# A minibinder on the surface of dTTP/UTP pyrophosphatase

The surface covered by this binder centred on one helix of the dTTP/UTP pyrophosphatase from Bacillota. Charged side chains surrounded a phenylalanine on that helix, with a long loop on one side and a strand on the other. All structures and binding outcomes here came from computer models of the interface, and none was measured.

The target sequence: MQPLILASSSPRRKELLKLLQIPFQSMNANVNEDFPKQMKADEVVKELAFRKASAIARTHSDHWVIGSDTIVVLNDTILGKPLDRNDAKRMLTELSGQTHEVYTGVAILFKKNSTVFLEKTKVTFWELSEEDIEQYLDSGESFDKAGSYGIQGYGSLFVKQIEGDYFSVVGLPVSRLARELKAMQAKWSSC

The starting binder, 63 residues long: MSSDRPFVVEEVERRGRTYLVSATVAEYLRRVEAGEMSVADFRAEMGAQPDLQAYLDDLEAAQ

Each design made substitutions in the template, meaning the best binder up to that point. Residues belong to the binder unless identified as the target's.

## Along the target's helix

The first design changed Asp4 to Leu and Val25 to Thr, and the result was a large predicted loss. Asp4, in the N-terminal loop, had formed a salt bridge with target Lys120 despite lying near the negative charge of target Asp42. Val25, in the first helix, had grazed target Glu47. The new binder could not be placed reliably, so no contacts explained the loss.

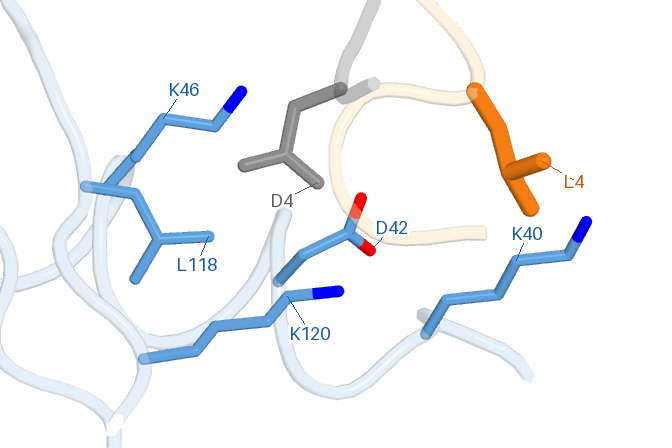
Asp4 to Leu is overlaid on the template's pose, with the old side chain gray, the new one orange, and target residues including Asp42 and Lys120 blue. Each close-up shows one of several predicted models, with close polar atoms joined by dashes; the text follows the consensus of the predictions, so the two can differ.

Changing Asp51 to Asn and Gln53 to Glu, both in the third helix, increased predicted affinity. Asp51 had only skimmed the target's helix, whereas Asn51 settled against target Ser54 and Arg58. Neighbouring Pro50 gained packing with target Ala55 and a backbone hydrogen bond to target Arg58. Position 53 made no lasting contact either way, so the closer fit around 51 was the likelier cause, though it was not isolated. This design became the template.

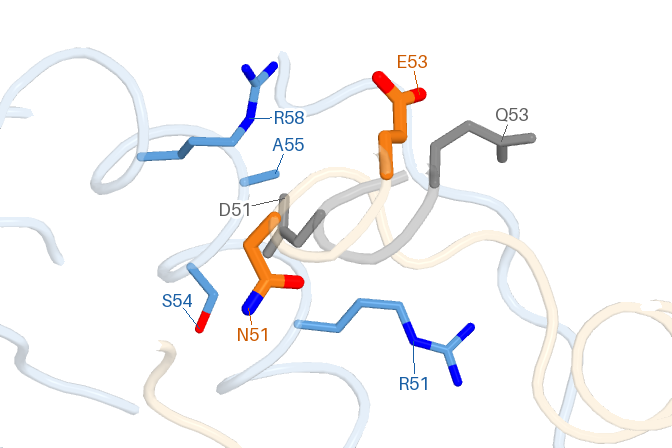
Asp51 to Asn and Gln53 to Glu are shown with target Ser54, Ala55 and Arg58.

With Glu11 to Trp, Ser22 to His and Gly47 to His, the binder came out far behind in the prediction. Ser22, on the second strand, had hydrogen-bonded to target Glu47, while Glu11 and Gly47 had touched the target only lightly. All three replacements were bulkier and may have crowded the interface, but no dependable pose emerged to show it.

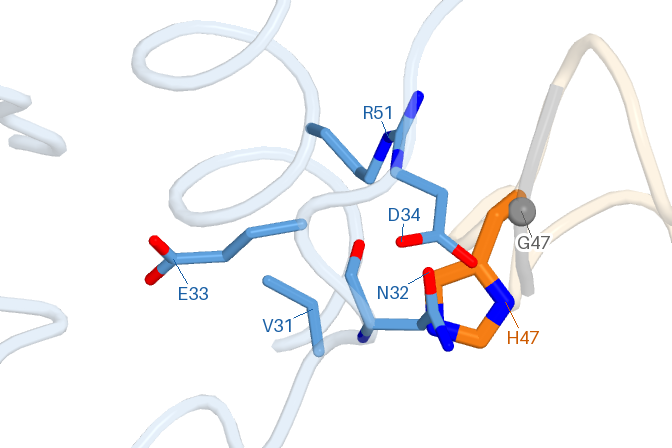
Gly47 to His is overlaid on the template's pose near target Asn32, Asp34 and Arg51.

## The target's proline and phenylalanine

A single substitution in the second helix, Met46 to Phe, brought a predicted gain. Both residues rested against target Pro36 and hydrogen-bonded through their backbone to target Arg51. A flat aromatic ring stacks well against proline, which may explain the gain even as Arg5 lost a salt bridge with target Glu43. Phe46 joined the template.

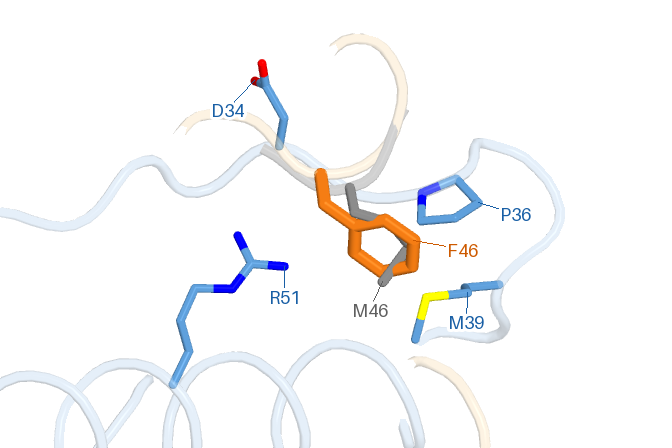
Met46 to Phe is shown with target Pro36, Met39 and Arg51.

Next came Phe7 to Asp with Asn51 to Asp, and predicted affinity decreased sharply. From the N-terminal loop, Phe7 had nestled among target Lys46, Glu47, Phe50 and Val116. Asp7 kept its packing only with target Lys46, adding a salt bridge there and a backbone hydrogen bond with target Val116. Asp51 formed a salt bridge with target Arg58. These polar contacts apparently could not replace the ring's packing.

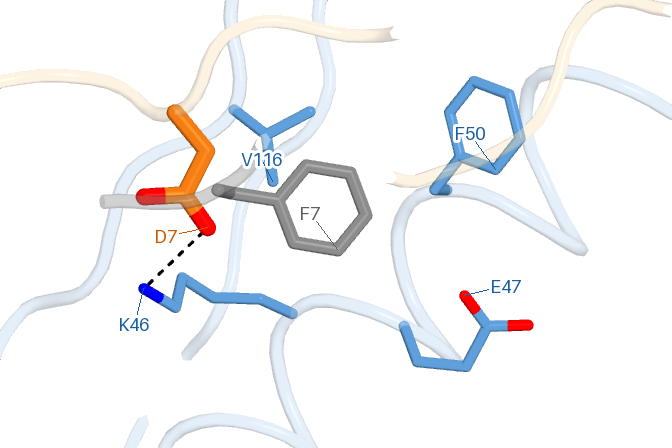
Phe7 to Asp is shown with target Lys46, Glu47, Phe50 and Val116.

## The binder's helices and the loop near target Arg51

The design combining Thr24 to Phe, Gln49 to Gly and Asn51 to Asp came out behind in the prediction. Phe24 reached target Pro36 but lacked the hydroxyl that had bonded to target Glu43. Gly49 gave up the glutamine's packing against target Arg51, and Asp51 traded packing with target Ser54 and Arg58 for a backbone hydrogen bond to the latter. Any of these could have contributed.

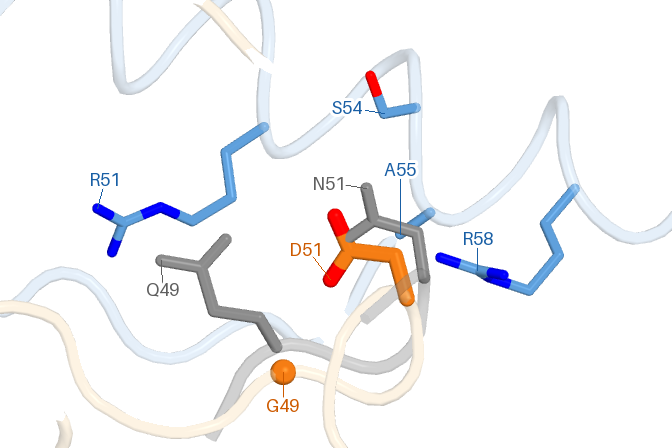
Asn51 to Asp and Gln49 to Gly are shown with target Arg51, Ser54 and Arg58.

Ala40 to Asp left predicted affinity essentially unchanged. Neither side chain at this second-helix position engaged the target, which probably explained why the charge was tolerated. The template kept alanine.

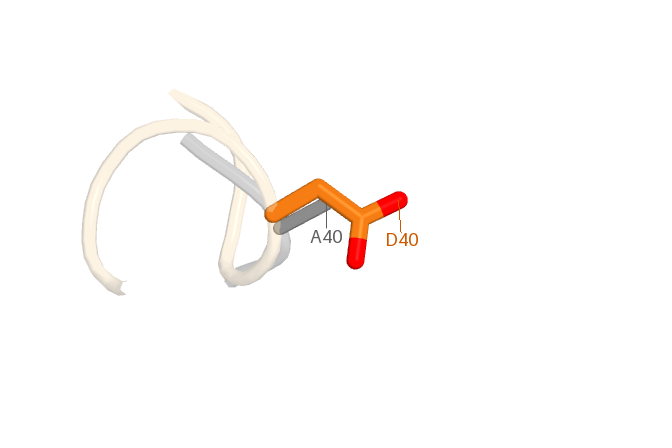
Ala40 to Asp is shown, with no target residue near enough to draw.

Val25 to Thr, Phe46 to Met and Asn51 to Asp together gave a predicted loss. Thr25 gained a hydrogen bond to target Glu47, as did Asp51 to target Ser54, but the bonds from Tyr28 to target Gln38 and from Pro50 to target Arg58 disappeared. Met46 still lay against target Pro36, although the earlier comparison at this position made removal of the ring a plausible cause.

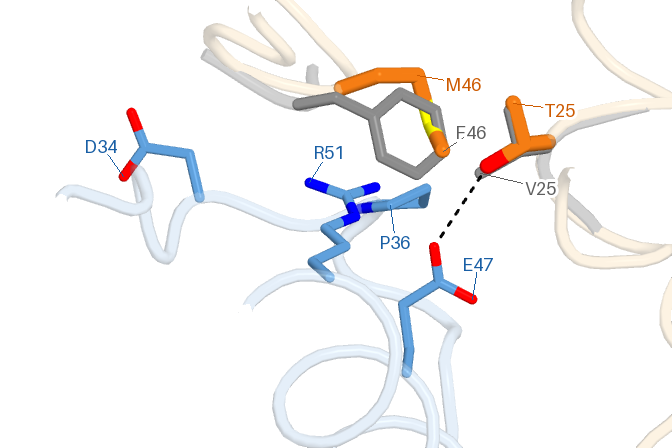
Phe46 to Met and Val25 to Thr are shown with target Pro36, Glu47 and Arg51.

Val32 to Ile, Pro50 to Asp and Asn51 to Asp together came out ahead in the prediction. Position 32 stayed clear of the target, and Asp50 gave up the proline's contacts with target Val31, Ala55 and Arg58. Phe46 also lost its backbone bond to target Arg51. Asp51, however, fitted against target Ala55 and Arg58, hydrogen-bonding to the alanine's backbone and forming a salt bridge with the arginine. Removing the rigid proline may have let aspartate sit better than it had in earlier designs, though no substitution was tested alone. All three entered the template.

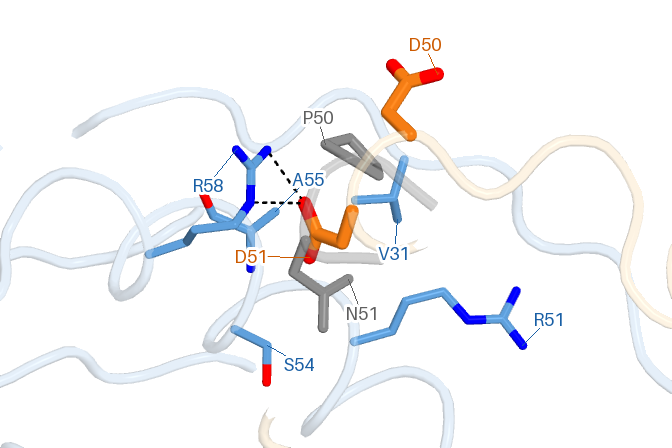
Asn51 to Asp and Pro50 to Asp are shown with target Val31, Ala55 and Arg58.

## The binder's aromatic contacts

When Phe46 was changed to Leu, predicted affinity decreased. In this template the ring covered target Pro36 and Met39. Leucine kept the proline contact and regained the backbone bond to target Arg51, but missed the methionine, and Tyr28, Glu45 and Gln49 also lost contacts. Hydrophobic character alone seemed insufficient for this patch.

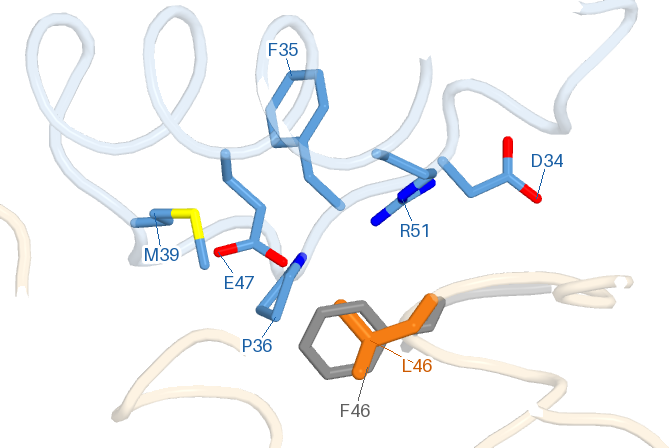
Phe46 to Leu is shown with target Pro36, Met39 and Arg51.

Phe7 to Val produced a large predicted loss. Valine still met target Lys46 but no longer reached target Glu47, Phe50 or Val116, and Thr24 lost its hydrogen bond to target Glu43. This lone substitution suggested that position 7 needed a large side chain to span the target's helix and strand.

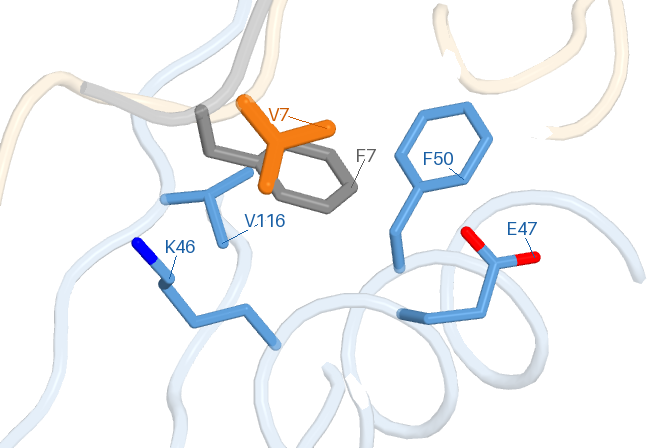
Phe7 to Val is shown with target Lys46, Glu47, Phe50 and Val116.

Leu20 to Gly, Phe46 to Gly and Gln49 to Phe put the binder far behind in the prediction. Gly20 shed most of the leucine's light contacts, Gly46 had no side chain to cover target Pro36 and Met39, and Phe49 lost the glutamine's hold on target Arg51. The binder shifted, and new backbone bonds to target Phe35 and Lys37 apparently did not compensate.

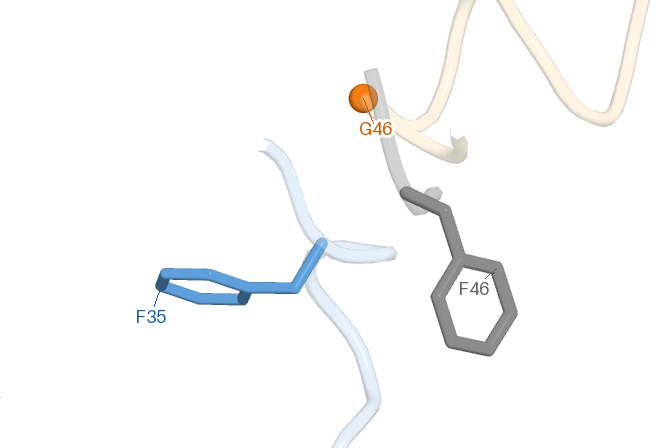
Phe46 to Gly is shown near target Phe35, with the old binder overlaid on the new pose.

## The N-terminal loop and the flanks of the site

Met1 to Ile made no appreciable predicted difference. Neither residue held on to the target, and although Tyr28 and Asp51 lost contacts elsewhere, the outcome did not reflect this. Methionine stayed.

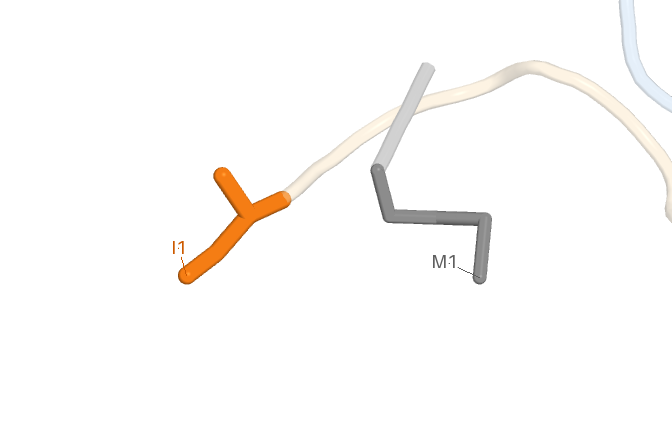
Met1 to Ile is shown with the old binder overlaid on the new pose and no target residue in range.

The design with Arg5 to Val and Ala48 to Ser came out about level in the prediction and was not carried forward. Val5 lost the salt bridge to target Asp42 but kept the backbone hydrogen bond to target Lys46, while position 48 still only brushed target Asn32. The salt bridge therefore seemed dispensable, as charge pairs exposed to water often are.

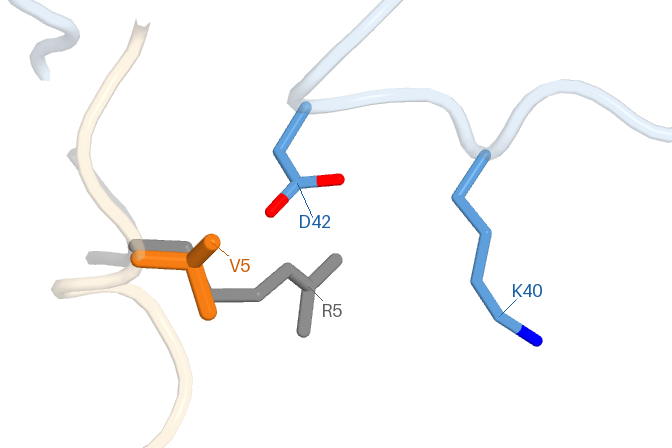
Arg5 to Val is shown with target Lys40 and Asp42.

After Asp4 to Glu, Val25 to Met and Glu45 to Arg, predicted affinity decreased steeply. Glu4 exchanged packing with target Leu118 for a salt bridge to target Lys46, close to the like charge of target Asp42. Met25 made only glancing contact. Arg45 lost the glutamate's backbone bond with target Phe35 and its packing against target Pro36. A looser hold on that loop was one possible cause.

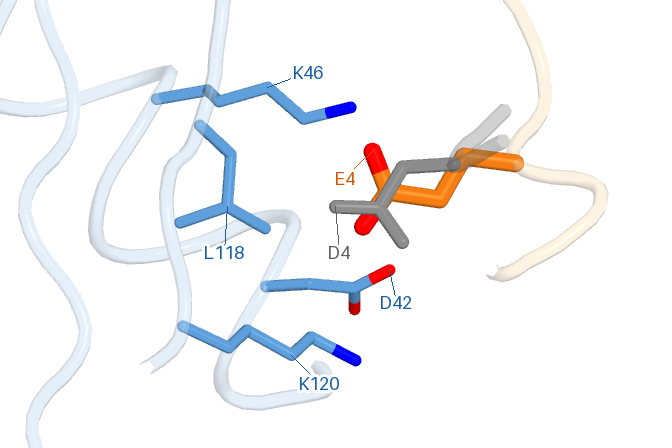
Asp4 to Glu is shown with target Asp42, Lys46 and Leu118.

Gln49 to Ala, in the loop before the third helix, led to a predicted loss. Glutamine had lain along target Arg51 and hydrogen-bonded to it, and alanine did neither. Asp51 also lost its salt bridge with target Arg58, suggesting that Gln49 helped position the helix that followed it.

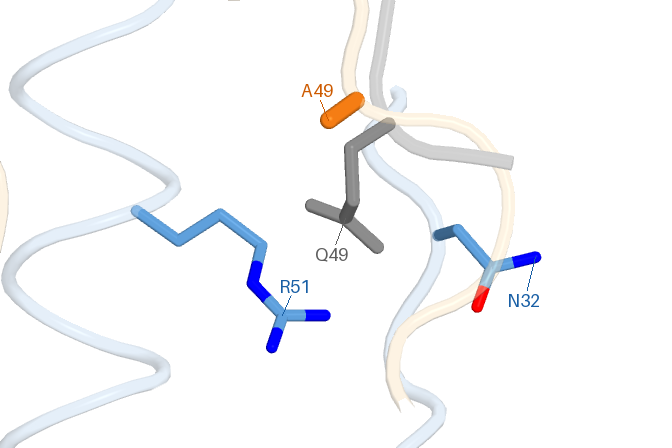
Gln49 to Ala is shown with target Asn32 and Arg51.

With Asp4 to Ser, predicted affinity held roughly steady. Serine gave up the packing against target Leu118 and merely grazed target Asp42, so neither that packing nor the negative charge appeared essential. The template was retained.

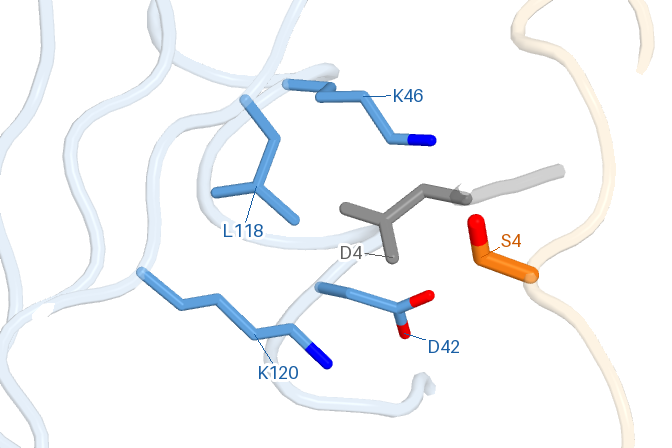
Asp4 to Ser is shown with target Asp42, Leu118 and Lys120.

Combining Phe7 to Asp, Val9 to Ile and Gln49 to Ile gave a large predicted loss. Phe7 and Val9 had both leaned on target Phe50, and Gln49 had bonded to target Arg51. The new pose was too uncertain to interpret, but the outcome agreed with the single substitutions at 7 and 49. The effect of Ile9 remained unknown.

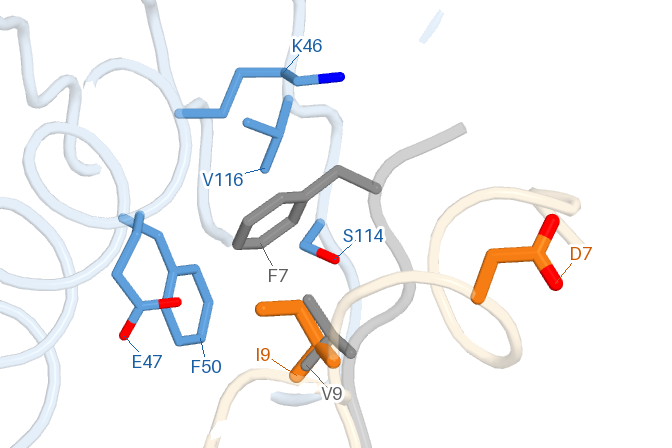
Phe7 to Asp and Val9 to Ile are overlaid on the template's pose near target Phe50, Ser114 and Val116.

## The whole interface

The best design overall was the template established by Val32 to Ile, Pro50 to Asp and Asn51 to Asp: MSSDRPFVVEEVERRGRTYLVSATVAEYLRRIEAGEMSVADFRAEFGAQDDLEAYLDDLEAAQ

It came out far ahead of the starting binder in the prediction, with a confidently modelled interface. It differed from the start by Ile32, Phe46, Asp50 and Glu53, since position 51 had returned to aspartate.

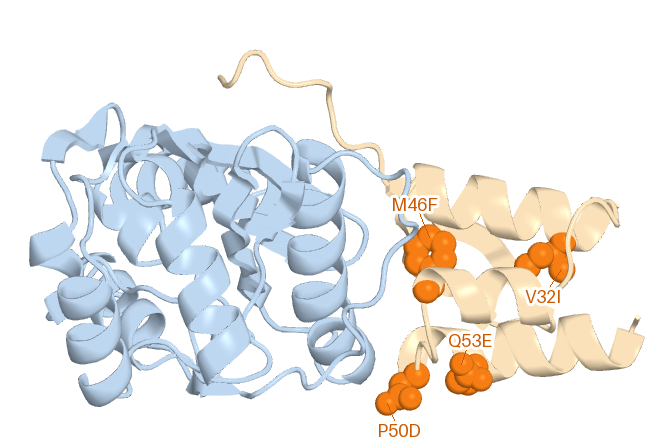
The final complex is shown with the target pale blue, the binder pale orange, and side chains that differ from the start as orange spheres.

The predictions favored an aromatic anchor on each side of the target's helix: Phe7 against target Lys46, Glu47, Phe50 and Val116, and Phe46 over target Pro36 and Met39. They also favored polar partners for the target's arginines, with Gln49 at target Arg51 and, when accompanied by Asp50 and Ile32, Asp51 at target Arg58. The best design kept the small hydroxyl side chains of Ser22 and Thr24 facing target Glu47 and Glu43, and the backbone of Glu45 paired with target Phe35, although these positions were never varied alone.

Positions 1, 4, 5, 40 and 48 each tolerated a substitution with little predicted effect. What the predictions argued against was replacing either ring with a smaller or nonaromatic side chain, trimming Gln49, or giving up broad packing for a new salt bridge.